# Side-chain changes in a nanobody against Thermococcus HicA

The target was the HicA toxin of a Thermococcus toxin-antitoxin system, and its surface posed a problem of mixed chemistry. Charged, polar and hydrophobic side chains lay close together across strands, helices and loops, so a binder had to cover nonpolar patches while replacing the water it stripped from their polar neighbours. All structures and binding outcomes here were computed, not measured.

Target sequence: MPMKRDHLVSTLTSKGFQKVTNRDHDWFFFVDPHTGEVYTQIRTKLSRGKKYKTLSDDLLQKIRRQLKFENKKQFTDYIKCTYTHVDHYNSLKQRGLI

Starting nanobody: QVQLVESGGGLVQAGGSLRLSCAASGYTIDDYVHGWFRQAPGKEREGVAAMVNGGSLLLYADSVKGRFTISRDKGKNTVYLQMDSLKPEDTATYYCAAFPQDDTSGKYKHWGQGTQVTVSS

Predicted starting complex, target first:
Amino acid sequence: MPMKRDHLVSTLTSKGFQKVTNRDHDWFFFVDPHTGEVYTQIRTKLSRGKKYKTLSDDLLQKIRRQLKFENKKQFTDYIKCTYTHVDHYNSLKQRGLI
Amino acid sequence: QVQLVESGGGLVQAGGSLRLSCAASGYTIDDYVHGWFRQAPGKEREGVAAMVNGGSLLLYADSVKGRFTISRDKGKNTVYLQMDSLKPEDTATYYCAAFPQDDTSGKYKHWGQGTQVTVSS
């Protein structure tokens, strides 16, 4: 299902990603919940502008893969707050991605 | 061939400053993400600063915010880490690392040899 851009941005910034903005994009980088280290290799970007207010399912799956969520259910659980910032850290660490 | 060579490490008293350099060859630095990492003996390596999109995005670990500044000189194809207000806990081997901005692997691909920074009290 499509999702509002602002909902995803709010979720990411409240649950373990640092937003950094340039002229064309908002960038999101995963942050270590224990040390505050920023993992530049775990990242996504979102275009700004009126035409990008809603994110398609295809774009959401691209974002999920870039942020290294293992599957759609895990990403949905993250958005619904049943999969946490620390859970994602543990997953990434166990998988050797960080 | 991509190569990164760090320099500028040394011994400095607490409160002092050092500037680390990372000379890059084999690529144009604005096409890559650059990170500075550090590792103290017996500790895991940690990222301290990063530069994305040719410097339009700068990132710092909380422990160094306000004290460290990452920058670059395109003409010298060199990335810098200015370290101010140094503390004994900043003592570590510092590494620069890089990967292409379009790389999807999620890993830094290229690493320098490291330069030692020692901060005495």

Residues are numbered sequentially along each chain, without an antibody numbering scheme. The starting nanobody had no reliably modelled pose on the target.

## L59N

As far as predicted binding went, L59N was detrimental. It replaced a hydrophobic CDR2 side chain with a polar amide. Neither version settled into a credible pose, so contacts could not explain the difference, and Leu59 stayed.

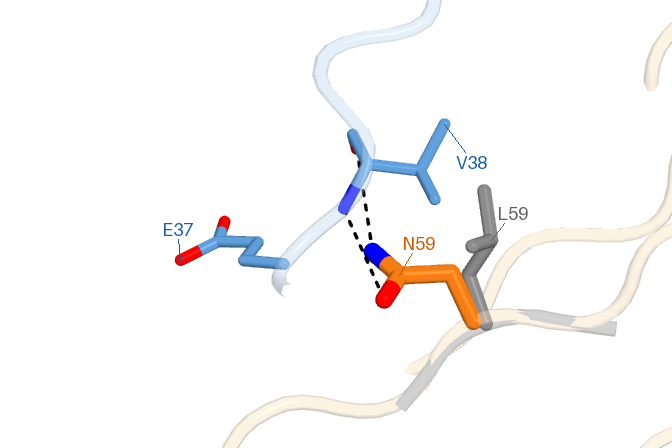
L59N near target Glu37 and Val38, with the old binder laid onto the new pose; in the close-ups, old side chains are gray, new ones orange and target residues blue. Only one of the repeated predictions is pictured each time, with dashes for its possible hydrogen bonds; some don't hold up in repeat predictions, and the text doesn't count them.

## N53D

All told, the N53D variant was predicted to bind far more strongly. A defined pose emerged, in which CDR2 Asp53 hydrogen-bonded to target Asn22 and rested against target Trp27. Aspartate is about the size of asparagine, so the gain probably came from its charged carboxylate, a strong hydrogen-bond acceptor. This became the working design.

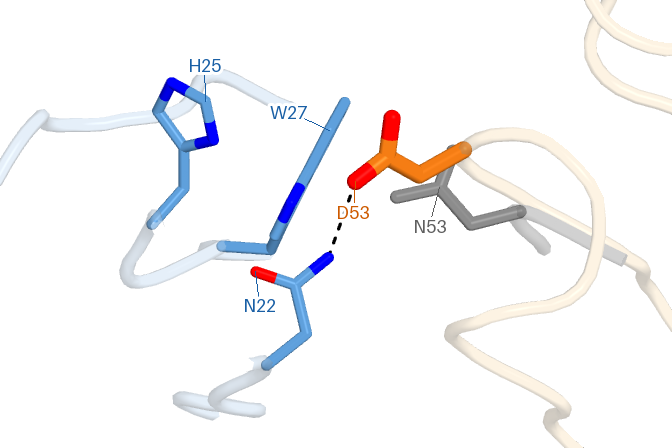
N53D with target Asn22, His25 and Trp27.

## Q101E

Here is what Q101E did: it raised predicted affinity. In CDR3, Gln101 had lain against target Trp27 and made a backbone hydrogen bond to target Arg43. Glu101 kept that bond and added a salt bridge to the arginine. The charge pairing apparently outweighed losing the Trp27 contact and a backbone bond from binder Asp103 to Arg43. The change was carried forward.

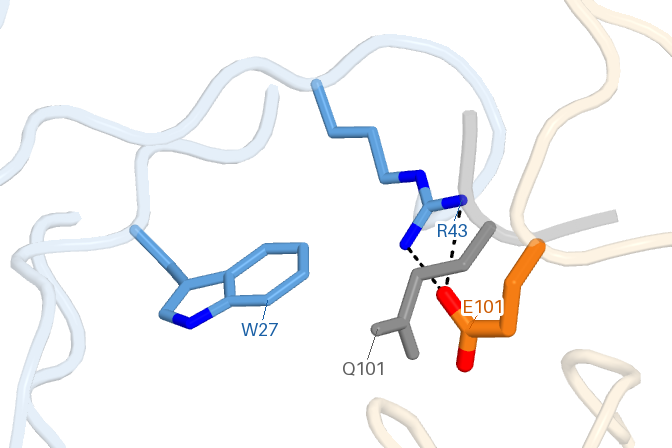
Q101E with target Trp27 and Arg43.

## L59Y

For modelled binding, L59Y was severely detrimental. Leu59 had been nestled against target Phe29 and Thr40, but with tyrosine there the nanobody no longer docked convincingly. Together with the earlier asparagine result, this suggested a preference for a medium-sized nonpolar side chain.

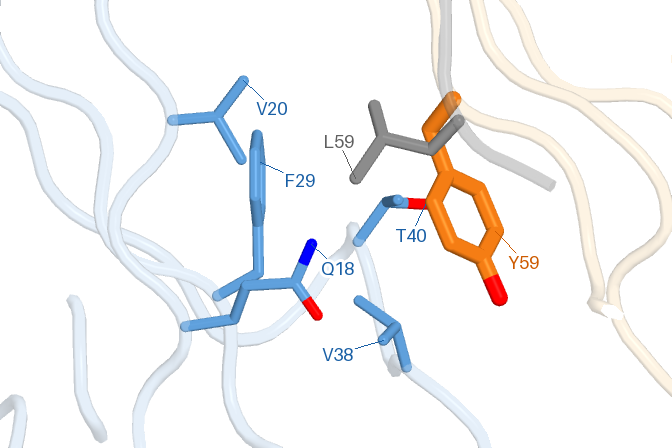
L59Y with target Gln18, Val20, Phe29, Val38 and Thr40.

## L57M

Overall, the L57M variant was expected to bind more weakly. CDR2 Leu57 had covered target Val20, Asn22, Trp27 and Phe29, and methionine reached all but Asn22. Nearby, binder Ser56 lost its hydrogen bond to Asn22, Val52 left Trp27 and Leu59 left Thr40. Leucine's compact, branched shape may have seated the whole loop better.

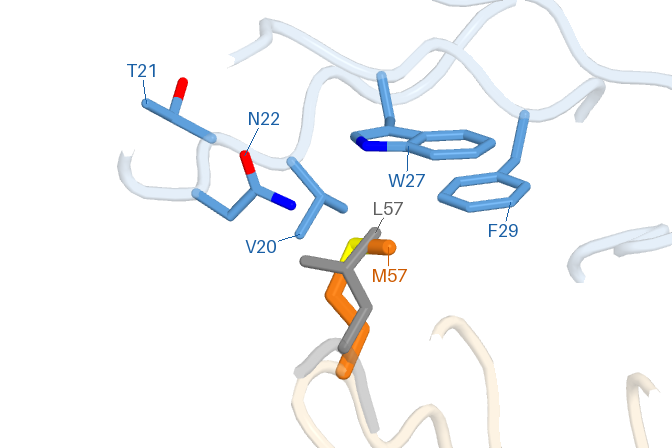
L57M with target Val20, Thr21, Asn22, Trp27 and Phe29.

## V52F

V52F sharply lowered predicted affinity. Val52 in CDR2 had fitted against the rings of target Trp27 and Phe29, whereas the phenylalanine variant had no dependable pose. An aromatic residue can suit aromatic partners, but this space probably had too little room for one.

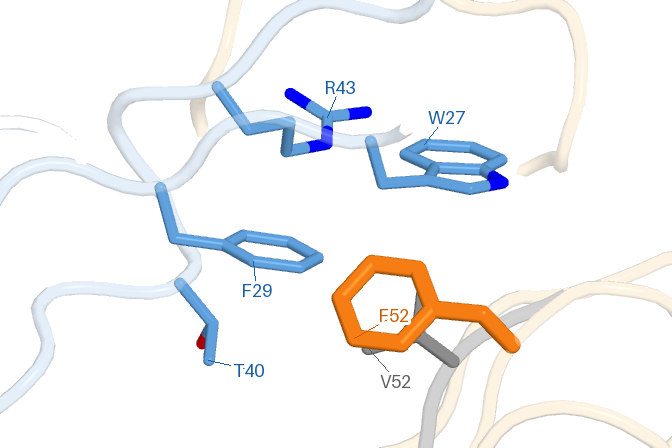
V52F with target Trp27, Phe29, Thr40 and Arg43.

## G106N

In terms of predicted binding, G106N was highly detrimental. CDR3 Gly106 had only grazed target Gln41, Ile42, Lys68 and Leu97. Asparagine pressed against Gln41, while binder Lys107 came away from Leu97 and Leu59 from Thr40. The added side chain may have pushed the loop out of place.

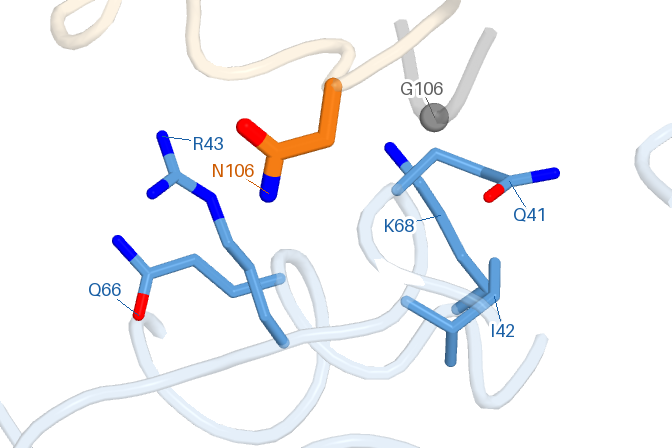
G106N with target Gln41, Ile42, Arg43, Gln66 and Lys68.

## G106T

Taken as a whole, the G106T variant bound far more weakly in the prediction. Threonine made firmer contact than glycine with target Gln41 and Lys68, but binder Lys107 again lost Leu97, and Leu57 lost Asn22. Closer contact at this one position seemed to cost the fit elsewhere.

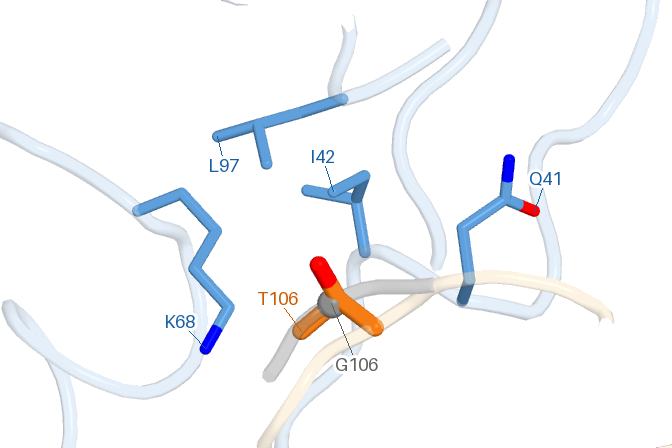
G106T with target Gln41, Ile42, Lys68 and Leu97.

## D53S

The effect of D53S was to lower computed affinity. Serine kept aspartate's hydrogen bond to target Asn22 but no longer touched Trp27. Binder Leu57 left Phe29 and Glu101 lost its salt bridge to Arg43. New CDR3 contacts with target Trp27, Thr40 and Arg43 did not compensate, suggesting that a neutral hydroxyl could not stand in for the carboxylate.

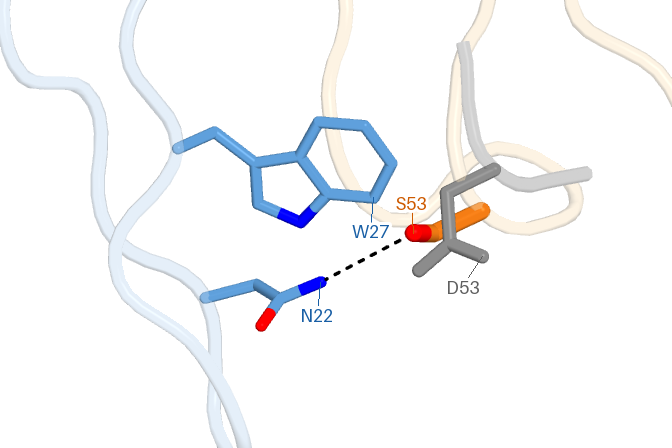
D53S with target Asn22 and Trp27.

## F99D

Where predicted binding was concerned, F99D was beneficial. CDR3 Phe99 had leaned on target Gln41 and Arg43. Aspartate gave up Gln41 but stayed against Arg43 and formed a salt bridge with it, plausibly suiting the arginine better than a neutral ring had.

The surroundings shifted too. Binder Glu101 released Arg43 and paired with target Lys45, Val33 gained contact with Trp27 and Arg43, and Asp53 gained a hydrogen bond to His25. Binder Leu57 lost Phe29 and Leu59 lost Thr40. F99D joined N53D and Q101E in the working design.

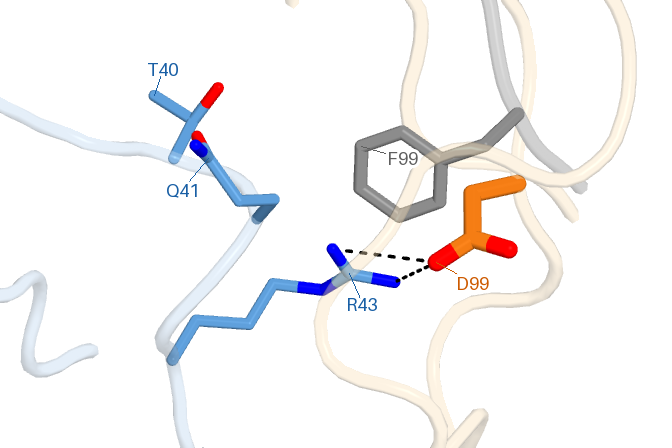
F99D with target Thr40, Gln41 and Arg43.

## G106S

All told, the G106S variant was expected to bind much more weakly. Like glycine, serine only brushed target Gln41, Lys68 and Leu97, yet binder Val33 lost Trp27 and Leu57 lost Thr21. The local contacts explained little; perhaps the loop needed a backbone shape that glycine adopts most easily.

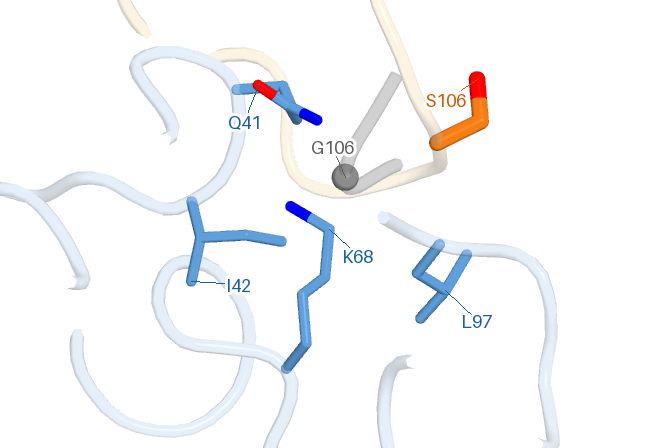
G106S with target Gln41, Ile42, Lys68 and Leu97.

## E101M

E101M greatly reduced modelled affinity. Methionine kept glutamate's contact with target Trp27 but could not form the salt bridge to Lys45. Binder Val33 and Val52 slipped off Trp27 and Asp53 lost its bond to His25, although Ser105 gained a backbone bond to target Lys68. As with glutamine, the missing negative charge was the likely weakness.

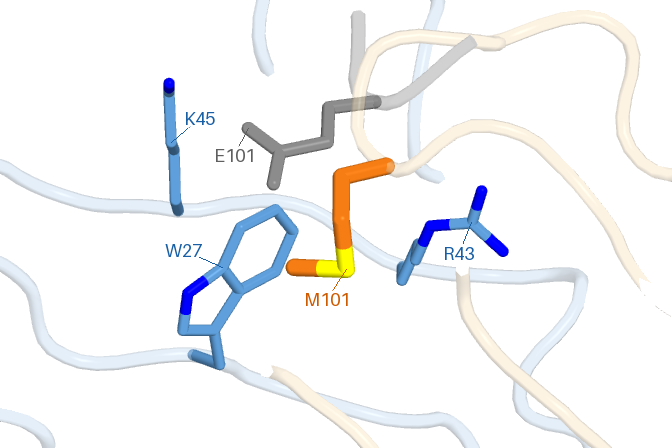
E101M with target Trp27, Arg43 and Lys45.

## T104H

As for predicted binding, T104H was detrimental. CDR3 Thr104 had sat against the target's helical Arg65 and Gln66, with a backbone hydrogen bond to Lys68. Histidine retained all of this except Arg65, while binder Val33 lost Trp27, Leu57 lost Thr21 and Asp99 packed less closely on Arg43. The larger ring probably fitted less well beside the helix.

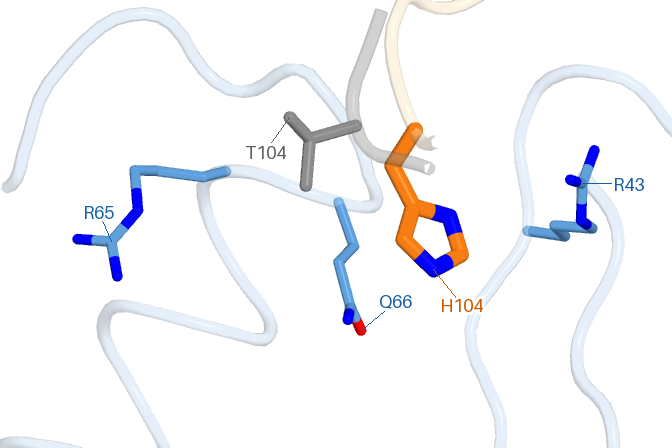
T104H with target Arg43, Arg65 and Gln66.

## V33L

On balance, the V33L variant was predicted to bind about as well as the working design. Both side chains at this CDR1 position touched target Trp27 and Arg43. A backbone bond to target Gln66 passed from binder Asp102 to Glu101, and Asp99 packed less closely on Arg43. The extra carbon seemed tolerated without adding anything, so Val33 was retained.

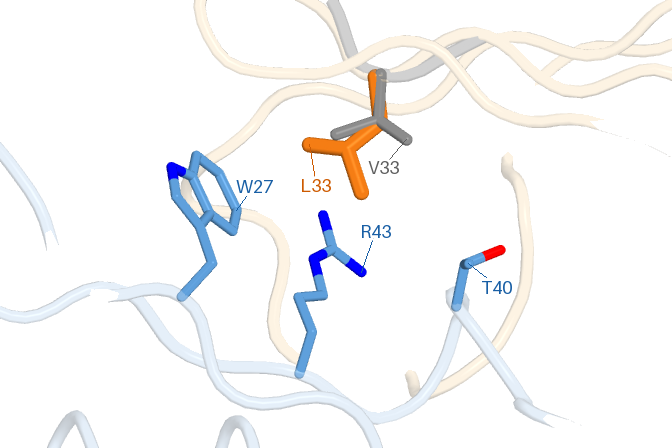
V33L with target Trp27, Thr40 and Arg43.

## K107L

Here is what K107L did: it cut predicted affinity steeply. Leucine lay against target Leu97 just as the CDR3 lysine had, and binder Ser105 gained a backbone bond to target Lys68. These contacts did not explain the drop. Lysine's charge or reach may have mattered, since Leu97 sits beside the end of the target chain.

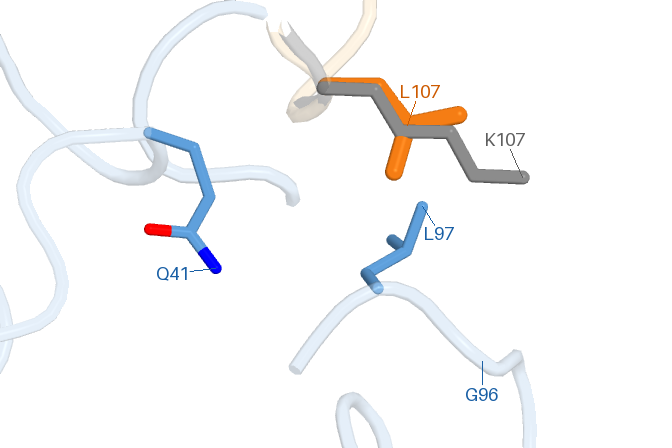
K107L with target Gln41, Gly96 and Leu97.

## L57F

For computed binding, L57F was detrimental. Phenylalanine covered the same target residues as leucine: Val20, Thr21, Asn22 and Trp27. However, binder Asp53 lost its hydrogen bonds to His25 and Trp27, and Ser56 lost its bond to Asn22. Like methionine, the ring appeared to unsettle neighbouring polar contacts.

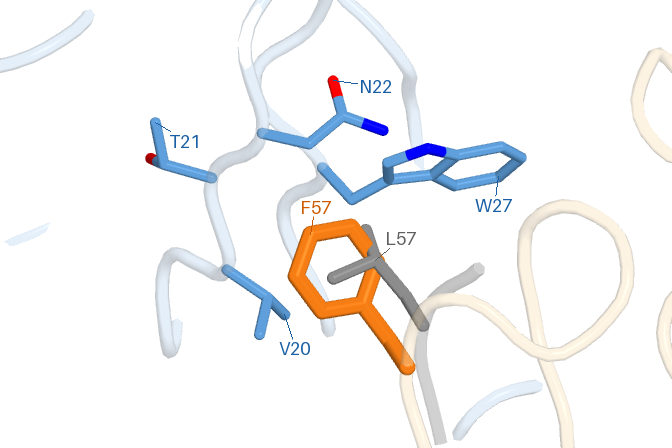
L57F with target Val20, Thr21, Asn22 and Trp27.

## D53E

Overall, the D53E variant bound about the same in the prediction. Glutamate preserved the hydrogen bonds to target Asn22, His25 and Trp27, though it packed less on His25, and binder Val33 lost Trp27. Set beside asparagine and serine, this suggested that the carboxylate mattered more than chain length. Asp53 stayed.

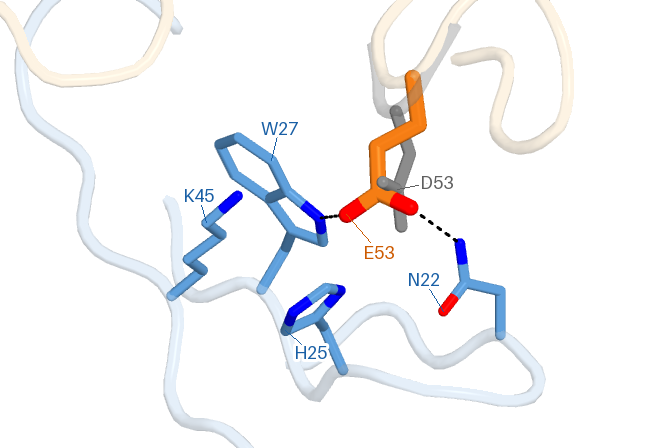
D53E with target Asn22, His25, Trp27 and Lys45.

## Y108L

Y108L lowered expected affinity by a wide margin. CDR3 Tyr108 had hydrogen-bonded to target Thr40 and lain across Thr40 and Gln41, whereas leucine held no lasting contact. Binder Leu57 moved from Thr21 to Phe29, Val33 lost Trp27 and Asp53 lost its bond to His25. Tyrosine's reach and hydroxyl may both have contributed, as leucine removed them together.

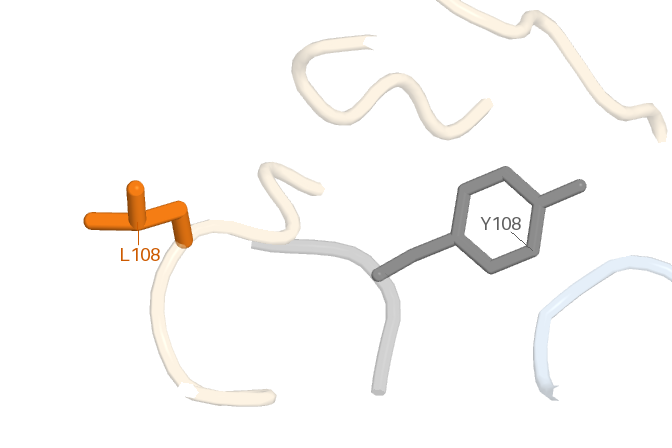
Y108L with the old binder laid onto the new pose; no target residue is close enough to be drawn.

## G106N in the F99D background

As far as predicted binding went, G106N was strongly detrimental here too. Asparagine only skimmed target Gln41 and Lys68, losing glycine's light contact with Ile42 and Leu97. Binder Val33 left Trp27, Leu57 left Thr21 and Asp53 lost its bond to His25. Every side chain tried here had disturbed distant contacts, consistent with a need for glycine's small size or flexibility.

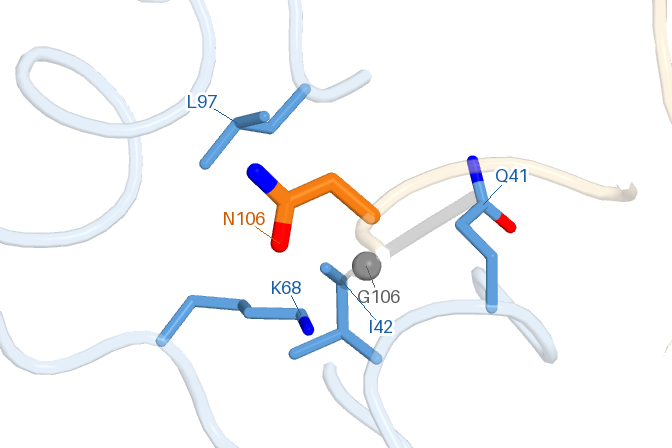
G106N with target Gln41, Ile42, Lys68 and Leu97.

## The resulting design

The best design carried N53D, F99D and Q101E. It had a confidently modelled interface and was predicted to bind far more strongly than the starting nanobody.

Final sequence: QVQLVESGGGLVQAGGSLRLSCAASGYTIDDYVHGWFRQAPGKEREGVAAMVDGGSLLLYADSVKGRFTISRDKGKNTVYLQMDSLKPEDTATYYCAADPEDDTSGKYKHWGQGTQVTVSS

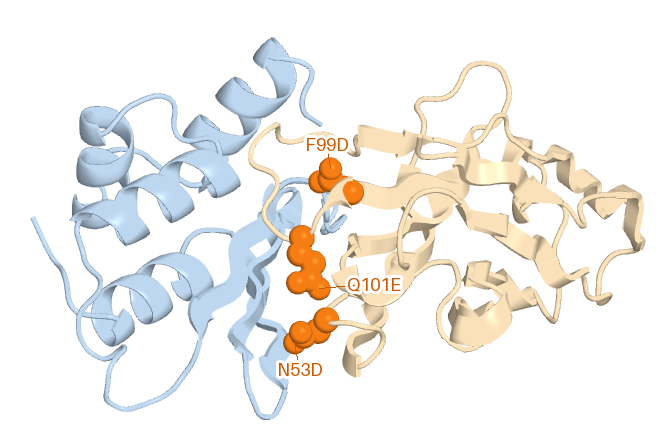
The whole final complex, with the target in pale blue, the binder in pale orange and the side chains that differ from the start as orange spheres.

## What this target wanted from a binder

Above all, the predictions favored carboxylates facing the target's polar and basic strand residues. At binder position 53, aspartate or glutamate accepted hydrogen bonds from target Asn22, His25 and Trp27. Binder Asp99 paired with target Arg43, and Glu101 with Lys45. Framework Glu44 also formed a salt bridge with target Lys93, though its contribution was not tested.

Around target Val20, Trp27 and Phe29, the models preferred compact aliphatic side chains: valine at binder position 52, leucine at 57 and 59, and either at 33. Further along CDR3, they favored Thr104 beside the target helix, glycine at 106, Lys107 against target Leu97, and Tyr108 on target Thr40 and Gln41.

The predictions argued against neutral residues at the acidic positions, aromatic rings at 52, 57 or 59, and any side chain at 106. They also disfavored swapping Glu101, Lys107 or Tyr108 for a purely hydrophobic residue, even where it still touched the target.